Client: The target is 4-carboxymuconolactone decarboxylase from Pseudomonadota: MNEDEALFQKGLPIRREVLGPEYVDASMEKADAFMMAFQRATTAWAWGWAWGDDTLDRKTRSLLNLAMLTAAGHTNELKLHVKGALNNGVSVEEIKATLLHATAYSGIPHGLSAFKAAHEVLVSEGVLK

The starting antibody Fv, numbered sequentially along each chain, is: VH: EVQLVQSGAEVKKPGSSVKVSCKASGYTFSERSISWVRQAPGQGLEWMGEISPKYDKAYYAQKFQGRVTITADESTSTAYMELSSLRSEDTAVYYCARLQGSFKAFAYWGQGTLVTVSS VL: NFMLTQPHSVSESPGKTVTISCTRSSGKINSFQVQWYQQRPGSAPTTVIYRGDNRPSGVPDRFSGSIDSSSNSASLTISGLKTEDEADYYCQSQDGAESIVVFGGGTKLTVL

Predicted complex (target, then binder):
Amino acid sequence: MNEDEALFQKGLPIRREVLGPEYVDASMEKADAFMMAFQRATTAWAWGWAWGDDTLDRKTRSLLNLAMLTAAGHTNELKLHVKGALNNGVSVEEIKATLLHATAYSGIPHGLSAFKAAHEVLVSEGVLK
Amino acid sequence: EVQLVQSGAEVKKPGSSVKVSCKASGYTFSERSISWVRQAPGQGLEWMGEISPKYDKAYYAQKFQGRVTITADESTSTAYMELSSLRSEDTAVYYCARLQGSFKAFAYWGQGTLVTVSS
Amino acid sequence: NFMLTQPHSVSESPGKTVTISCTRSSGKINSFQVQWYQQRPGSAPTTVIYRGDNRPSGVPDRFSGSIDSSSNSASLTISGLKTEDEADYYCQSQDGAESIVVFGGGTKLTVL
């Protein structure tokens, strides 16, 4: 009924599609009352409001997140979004180009951390030899 | 090298249950999901469900919901599939298969376990 | 959920090229979510293509995969057919939101 609940209902399936239902279901189930406030907010605001707007397609939104997470130094979230980018059809070459772009604008140490984190995920997912 | 070794063939009566095991080796068991796929004689492959030890989650095909339970024992690196209320149409070869990563791509397959349901 | 439809059988002569189709009934096909398996009689399936067009080690480069977004389908193409390619072939995909897996009905390839 209220706008936050409508955004949550819109965002939850998008979050499951991009990040995988296994991760999302586990995150929601582990959340106590304190953590549930965060889980509902991220699902409604990031996934419902931002990702739910189709002005940018999901592939483009994944590339934006990879660049922003690189610049902000959020390596664990970057790993999650590398998997999400693959789910959205982003190629390994597009991931590489995006991380190089972010390196140019955020500095070598941020780029190095991002490349190491992305490399780990890409190897684990079997898309690198 | 990754290996999935399944328990031996079983003959079961209608109405009973069967529990097939799949012992995994050659990788960190908790890091990859295992699916169960069956194949009736002369028929195609049919996905039954999977277990994700990393997230402690199991997912099931709607057809088998309520009859199948998929579990994992990390201490023995073994996955299990239990199918209850067996019928003659459950006669099939049951395969375990390991996902390559987080995507549902089956990189490694067990040898298969024949389960025969007859009176 | 969705279905994957394959032809029941295809045949072609040694040295020629065959294409096996796999059409998804609902929801958009995603190349990263399409796999192809080969199964010979009495054996477990083996992967010949994963994530659209990737070949596992040991699979010849005459096996290739592709996606046609306009028909919502995937294809397995085998060029330079050999008699050893005679087998059943299954496509497989997944539902991203529901954590389910779907196999196609299978295609029997005969090499005449």
């Amino acid at each position: 009924m209220n706008e936050d609940e409508a955004l949550f209902q819109k965002g939850l399936p998008i979050r499951r599609e991009v990040l995988g239902p296994e991760y999302v279901d586990a995150s929601m189930e582990k959340a106590d009352a304190f953590m549930m406030a965060f889980q509902r907010a991220t699902t409604a605001w990031a996934w419902g409001w931002a990702w739910g707007d189709d002005t940018l397609d999901r592939k483009t939104r994944s590339l934006l997140n990879l660049a922003m997470l690189t610049a902000a130094g959020h390596t664990n979230e970057l790993k999650l979004h590398v998997k999400g980018a693959l789910n959205n059809g982003v190629s390994v070459e597009e991931i590489k180009a995006t991380l190089l772009h972010a390196t140019a604008y955020s500095g070598i140490p941020h780029g190095l951390s991002a490349f190491k984190a992305a490399h780990e995920v890409l190897v684990s997912e079997g898309v690198l030899k | 090298e990754v290996q999935l070794v399944q328990s031996g063939a079983e003959v079961k009566k209608p109405g009973s249950s069967v529990k097939v095991s799949c012992k995994a080796s050659g990788y960190t068991f908790s890091e990859r999901s295992i699916s169960w796929v069956r194949q009736a004689p002369g028929q195609g492959l049919e996905w039954m469900g999977e277990i994700s030890p990393k997230y402690d989650k199991a997912y099931y095909a709607q057809k088998f919901q309520g009859r199948v339970t998929i579990t994992a024992d990390e201490s023995t690196s073994t996955a299990y599939m239990e199918l209850s209320s067996l019928r003659s149409e459950d006669t099939a070869v049951y395969y375990c298969a390991r996902l390559q990563g987080s995507f549902k791509a089956f990189a490694y397959w067990g040898q298969g376990t024949l389960v025969t349901v007859s009176s | 959920n969705f279905m994957l439809t394959q032809p029941h059988s295809v045949s072609e002569s040694p040295g020629k090229t065959v294409t096996i189709s796999c059409t998804r009934s609902s929801g958009k096909i995603n190349s990263f979510q399409v796999q192809w398996y080969q199964q010979r009689p009495g054996s477990a399936p083996t992967t010949v293509i994963y994530r659209g067009d990737n070949r596992p080690s040991g699979v010849p480069d005459r096996f290739s995969g592709s996606i046609d977004s306009s028909s919502n389908s995937a294809s397995l193409t085998i060029s330079g057919l050999k008699t050893e390619d005679e087998a059943d072939y299954y496509c497989q995909s997944q539902d991203g939101a529901e954590s389910i897996v779907v196999f196609g009905g299978g295609t029997k390839l005969t090499v005449l």

All structures and effects on binding here are computed predictions, not measurements.

The first variant has light-chain p.Asn30Leu, p.Tyr50Gly and p.Arg55Ile. Asn30 and Tyr50 hydrogen-bond to the target backbone at Asn87 and Gly126 respectively, while Arg55 has no steady contact. Is binding preserved?

Consultant: Yes, predicted binding is essentially preserved, and the starting design stays. None of the new residues keeps a steady contact, but light-chain Arg51 gains a hydrogen bond to the backbone of target Leu86, which may offset the losses.

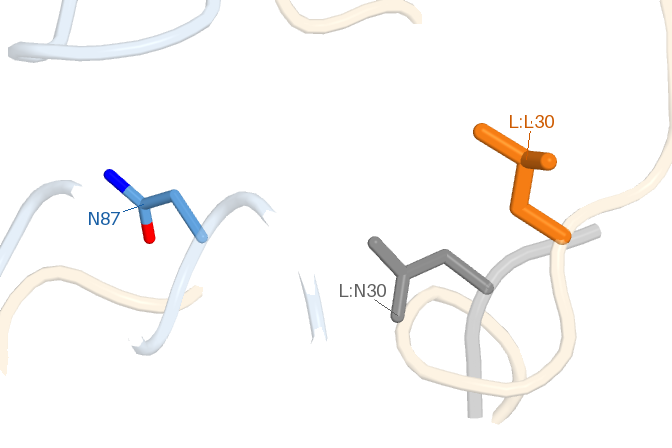
Light-chain p.Asn30Leu beside target Asn87, with the old side chain gray, the new one orange and the target blue. Here and below, any dashes link polar atoms that lie close in one sampled model; the discussion ignores those that don't recur across predictions.

Client: Light-chain Phe32 rests on target Leu86, and light-chain Ser99 touches target Pro21 and hydrogen-bonds to Glu22. With p.Phe32Asn and p.Ser99Ala, does the antibody hold on as well?

Consultant: Yes, and it is predicted to hold even better, making this the best design so far. Asn32 lies against target Gly89, Ala99 keeps the Pro21 contact, and light-chain Arg51 bonds to the backbone of target Leu86. Smaller side chains may fit more easily, though neither substitution can be credited alone.

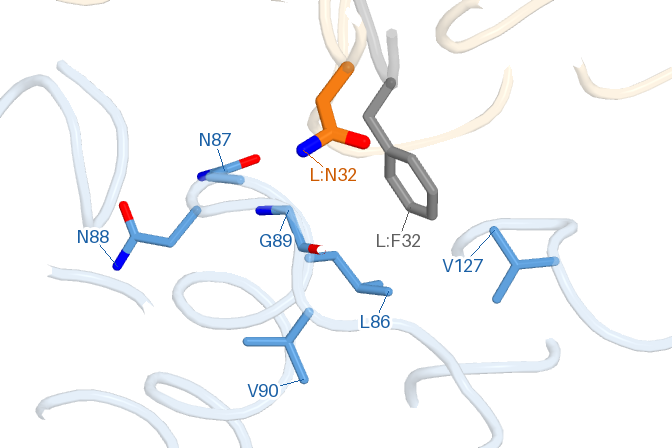
Light-chain p.Phe32Asn with target Leu86, Asn87, Gly89 and Val90.

Client: Does heavy-chain p.Phe103His with light-chain p.Asn30Leu hurt or help? Phe103 now only grazes target Glu125 and Val127, and Asn30 grazes target Asn87.

Consultant: Neither, by prediction, so they are not kept. His103 hydrogen-bonds to target Glu125, Leu30 has no steady contact, and light-chain Asn32 bonds to the backbone of target Asn87. New hydrogen bonds need not bring a gain, perhaps because they replace bonds to water.

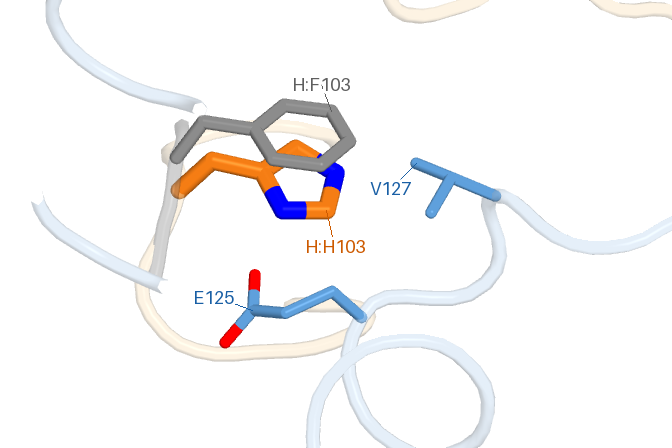
Heavy-chain p.Phe103His with target Glu125 and Val127.

Client: How would you classify heavy-chain p.Tyr59Ala with p.Gly101Leu: enhancing, neutral or detrimental? Tyr59 lies against target Glu22 and hydrogen-bonds to Asp25 and the Pro21 backbone. Gly101 brushes target Ser124 and Glu125.

Consultant: Strongly detrimental to predicted affinity, so both are dropped. The antibody cannot be placed reliably, leaving its new contacts unknown. Losing tyrosine's ring and hydroxyl, crowding the glycine site, or both could be responsible.

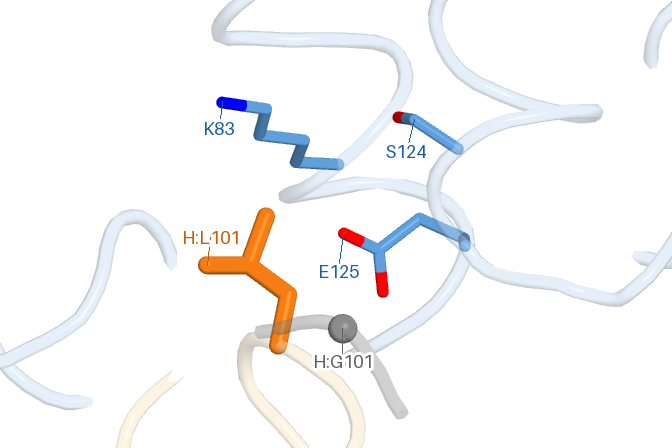
Heavy-chain p.Gly101Leu with target Lys83, Ser124 and Glu125.

Client: Heavy-chain Ser102 hydrogen-bonds to target Glu125 through both backbone and side chain, and light-chain Tyr50 skims target Gly126. Is binding preserved with p.Ser102Arg and p.Tyr50Met?

Consultant: No, predicted binding is reduced, and the variant is set aside. Arg102 keeps the backbone bond and reaches target Val18, Leu19, Lys83 and Asn87, while Met50 makes no steady contact. Losing serine's hydroxyl bond and putting a positive charge beside Lys83 may outweigh the added contacts, though Met50 could contribute.

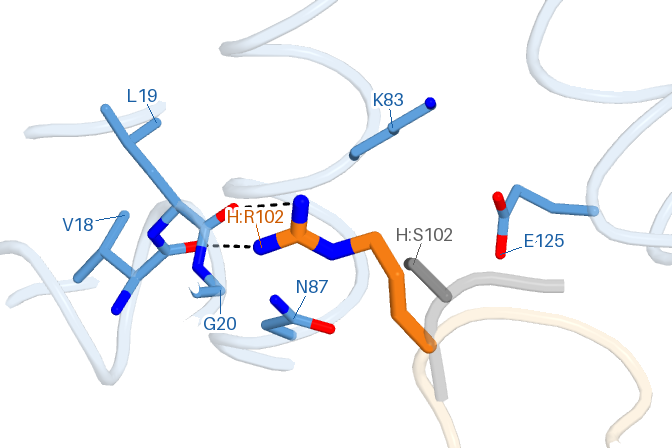
Heavy-chain p.Ser102Arg with target Val18, Leu19, Lys83, Asn87 and Glu125.

Client: Take heavy-chain p.Ser52Arg and p.Gln100His with light-chain p.Gly96Ser. On the target, Ser52 grazes Glu22, Gln100 rests on Gly126, and Gly96 brushes Arg16, Glu17 and Pro21. Does this variant hold on as well?

Consultant: No, it is predicted to hold far less well and is discarded. Arg52 still only grazes target Glu22, His100 stays on Gly126, and Ser96 meets Glu17. These small contact changes do not explain so large a drop.

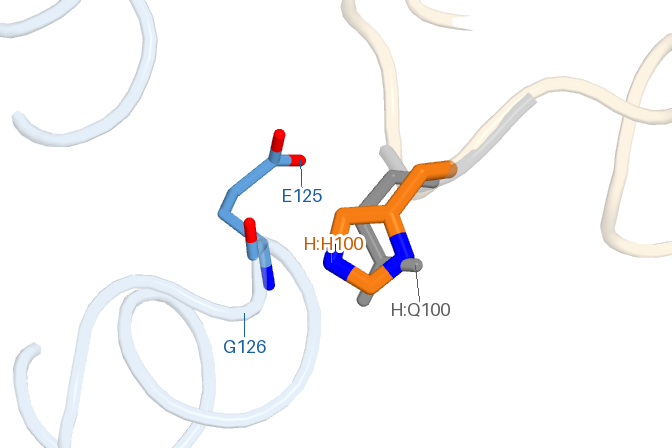
Heavy-chain p.Gln100His with target Glu125 and Gly126.

Client: Does heavy-chain p.Glu50Asp with p.Ser52Arg hurt or help? Glu50 sits near the like-charged target Glu22, which Ser52 lightly touches.

Consultant: It hurts predicted binding, so neither is kept. Asp50 leaves the like charges close, and Arg52 finds no steady partner. Both variants carrying Arg52 lose ground, suggesting that its bulk is unwelcome despite the nearby acid, although it never appears alone.

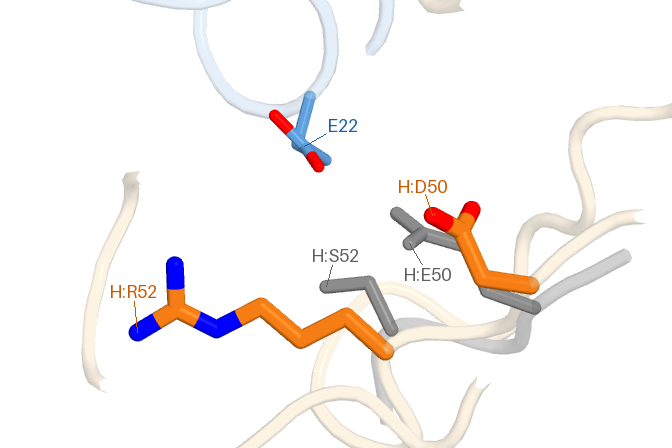
Heavy-chain p.Glu50Asp and p.Ser52Arg with target Glu22.

Client: How do you classify heavy-chain p.Arg32Gln, p.Tyr55Ile and p.Phe103Val together? On the target, Arg32 bonds to the Ser124 backbone, Tyr55 covers Glu22, Tyr23 and Ala26, and Phe103 skims Glu125 and Val127.

Consultant: Neutral for predicted affinity, so the best design so far stands. Gln32 loses the bond, Ile55 sits against target Asp25 and Ala26, and Val103 grazes Glu125. These positions seem tolerant, or new contacts elsewhere, such as heavy-chain Lys57 against target Asp25, may compensate.

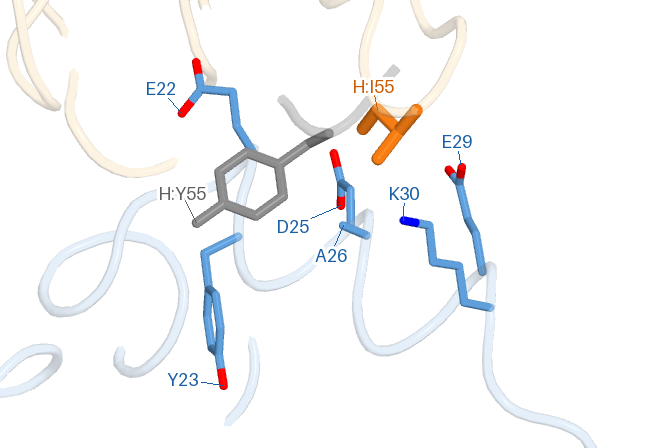
Heavy-chain p.Tyr55Ile with target Glu22, Tyr23, Asp25 and Ala26.

Client: Is binding preserved with heavy-chain p.Gln100Met and light-chain p.Gly96Arg? Gln100 lies on target Gly126, and Gly96 has only glancing contact with target Arg16, Glu17 and Pro21.

Consultant: Preserved and improved in the prediction, so this becomes the best design so far. Met100 stays on target Gly126, while Arg96 hydrogen-bonds to the Glu17 backbone and leans against Glu17 and Asn87. A polar side chain plausibly uses space that glycine leaves empty, though methionine may share the credit.

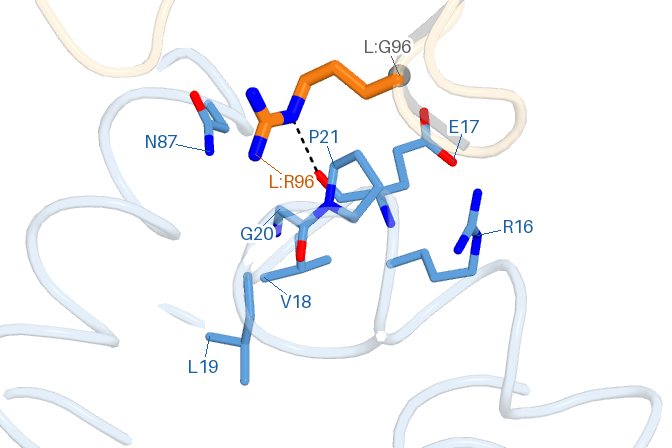
Light-chain p.Gly96Arg with target Arg16, Glu17, Pro21 and Asn87.

Client: Consider heavy-chain p.Arg32Ser, p.Tyr59Thr and p.Gly101Asn. On the target, Arg32 bonds to the Ser124 backbone, Tyr59 engages Pro21, Glu22 and Asp25, and Gly101 brushes Glu125. Does the antibody still hold on as well?

Consultant: No, its predicted hold is far weaker, and the variant is dropped. No trustworthy binding arrangement emerges. Threonine has a hydroxyl but probably lacks tyrosine's reach, although the other substitutions cloud the cause.

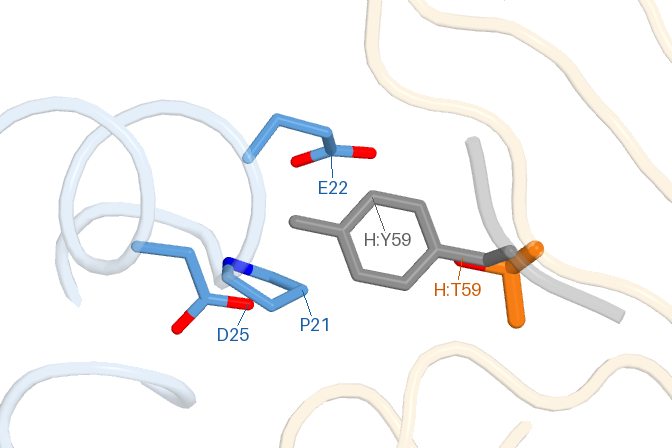
Heavy-chain p.Tyr59Thr with target Pro21, Glu22 and Asp25.

Client: Does heavy-chain p.Ala58Ile with light-chain p.Ser31Arg and p.Arg96Asn hurt or help? Ala58 and Ser31 have no steady contacts, while Arg96 touches target Glu17 and Asn87 and bonds to the Glu17 backbone.

Consultant: It helps predicted binding and becomes the best design so far. Asn96 keeps that backbone bond and nestles against target Glu17 and Pro21, Arg31 meets target Gly89, and Ile58 makes no steady contact. Light-chain Asn30 and Asn32 also gain bonds to the target backbone at Asn87 and Val90. Better seating of the light-chain loops is a plausible reason, but no substitution is isolated.

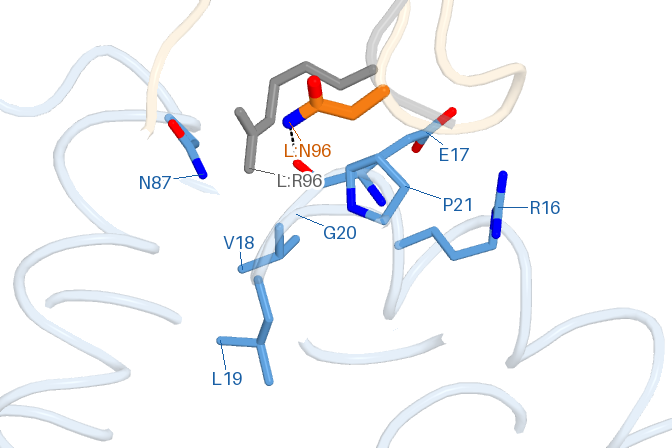
Light-chain p.Arg96Asn with target Glu17, Pro21 and Asn87.

Client: Heavy-chain Lys54 lies near the like-charged target Lys83, and heavy-chain Gly101 skims target Ser124 and Glu125. Is p.Lys54Thr with p.Gly101His enhancing, neutral or detrimental?

Consultant: Detrimental to computed affinity, so neither carries forward. Thr54 has no steady contact, and His101 touches and hydrogen-bonds to target Glu125. However, heavy-chain Arg32 loses its bond to target Ser124, and heavy-chain Ser102 loses its backbone bond to Glu125. A side chain at 101 may disturb its neighbors, which would also fit the leucine and asparagine variants.

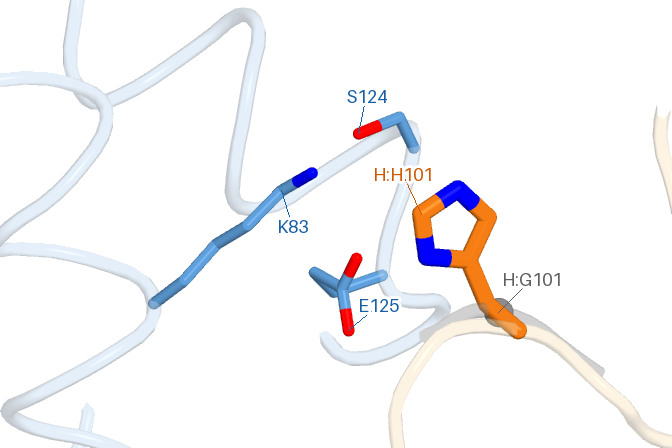
Heavy-chain p.Gly101His with target Lys83, Ser124 and Glu125.

Client: Is binding preserved with heavy-chain p.Tyr59Ile and light-chain p.Ala99Ile? Both old residues touch target Pro21. Tyr59 also lies against target Glu22 and bonds to Asp25 and the Pro21 backbone.

Consultant: No, predicted binding is greatly reduced, and both are discarded. Ile59 merely grazes target Glu22. Ile99 still touches target Pro21, but light-chain Asn96 no longer does. Isoleucine cannot supply tyrosine's hydrogen bonds, a likely cause, and extra bulk at 99 may add to the cost.

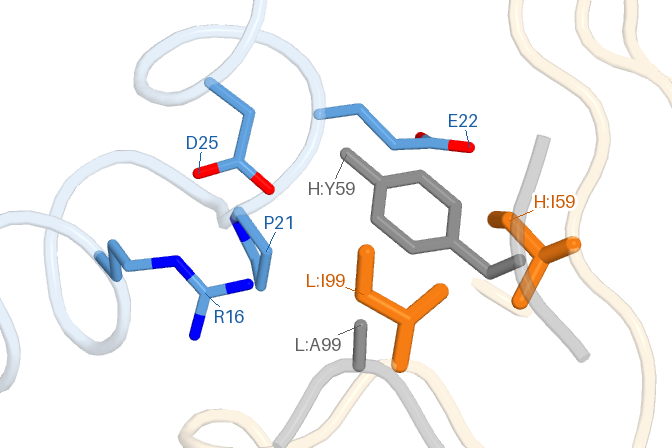
Heavy-chain p.Tyr59Ile and light-chain p.Ala99Ile with target Arg16, Pro21, Glu22 and Asp25.

Client: With light-chain p.Asn96Arg and p.Glu98Gln, does the antibody hold on as well? Asn96 touches target Glu17 and Pro21 and bonds to the Glu17 backbone, while Glu98 brushes target Arg16.

Consultant: Yes, about as well by prediction, so the best design so far stays. Arg96 bonds to the target backbone at Glu17 and Val18, and Gln98 still brushes Arg16. Light-chain Arg31 loses target Gly89 and light-chain Asn32 loses its bond to Val90, so gains and losses may cancel.

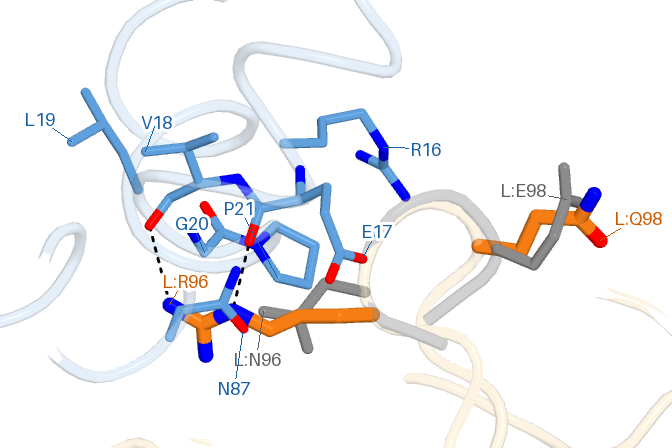
Light-chain p.Asn96Arg and p.Glu98Gln with target Arg16, Glu17, Val18 and Pro21.

Client: Suppose light-chain p.Asn96Arg and p.Glu98Gln come with heavy-chain p.Asp56Gly, where Asp56 has no steady contact. Does that hurt or help?

Consultant: Neither, in the prediction, and they are not adopted. Gly56 makes no steady contact, and Arg96 again bonds to target Glu17 and Val18, with the same losses at Gly89 and Val90. Comparison with the previous variant suggests that Asp56 matters little.

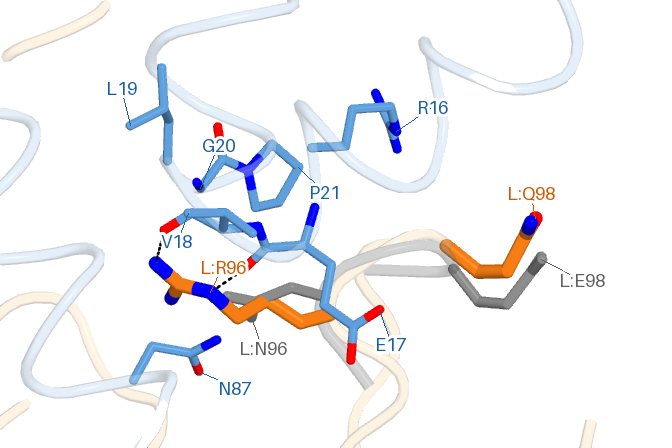
Light-chain p.Asn96Arg and p.Glu98Gln with target Arg16, Glu17, Val18 and Asn87.

Client: How do you classify heavy-chain p.Lys54Tyr with light-chain p.Asn96Trp? Lys54 sits near target Lys83, and Asn96 bonds to the backbone of target Glu17 while touching Glu17 and Pro21.

Consultant: Detrimental to modelled affinity, so both are left out. Tyr54 has no steady contact. Trp96 spreads over target Glu17, Gly20, Pro21 and Asn87 without the backbone bond, and light-chain Arg31 loses target Gly89. That bond may be worth more than broad contact, though replacing Lys54 could also matter.

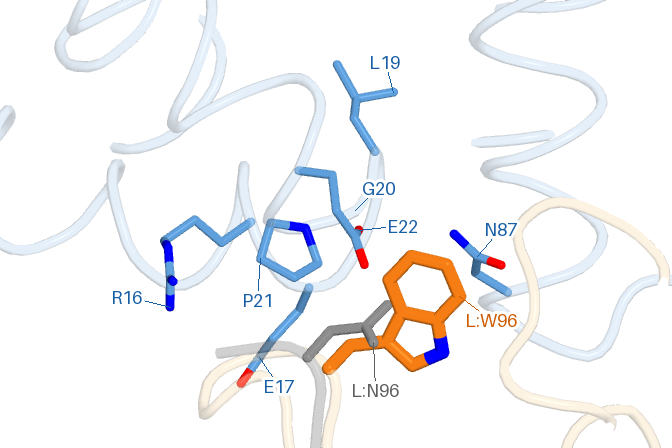
Light-chain p.Asn96Trp with target Glu17, Gly20, Pro21 and Asn87.

Client: Which design is best overall?

Consultant: The one carrying heavy-chain p.Ala58Ile and p.Gln100Met with light-chain p.Ser31Arg, p.Phe32Asn, p.Gly96Asn and p.Ser99Ala. Its predicted binding is far better than the starting design's, and its interface is modelled with confidence.

Its sequence is: VH: EVQLVQSGAEVKKPGSSVKVSCKASGYTFSERSISWVRQAPGQGLEWMGEISPKYDKIYYAQKFQGRVTITADESTSTAYMELSSLRSEDTAVYYCARLMGSFKAFAYWGQGTLVTVSS VL: NFMLTQPHSVSESPGKTVTISCTRSSGKINRNQVQWYQQRPGSAPTTVIYRGDNRPSGVPDRFSGSIDSSSNSASLTISGLKTEDEADYYCQSQDNAEAIVVFGGGTKLTVL

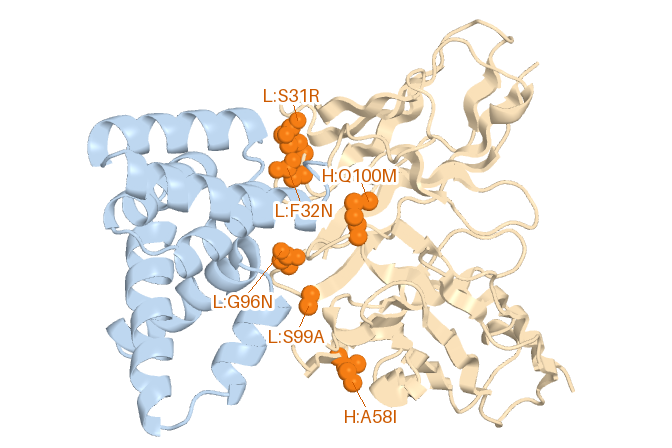
The whole final complex, with the target pale blue, the antibody pale orange and side chains that differ from the start as orange spheres.

Client: What does this target want from a binder?

Consultant: The predictions favor hydrogen bonds to its exposed backbone and well-placed partners for its acidic side chains. In the heavy chain, that means Tyr59, whose ring and hydroxyl engage target Pro21, Glu22 and Asp25, and a compact Gly101 and Ser102 beside target Glu125. Heavy-chain Lys57 and Lys104 form salt bridges with target Glu29 and Glu22, though no variant tests them.

In the light chain, they favor a side chain at 96 that donates a hydrogen bond to the backbone of target Glu17, as asparagine and arginine do. They also favor light-chain Arg31 and Asn32 along target Leu86 to Val90, and a small light-chain Ala99 against target Pro21.

Because the substitutions come in groups, these preferences are inferences. The predictions argue most strongly against replacing heavy-chain Tyr59, and also against enlarging heavy-chain Gly101, putting arginine at heavy-chain 52 or 102, or putting tryptophan at light-chain 96. They give no support to trading a well-placed hydrogen bond for bulk.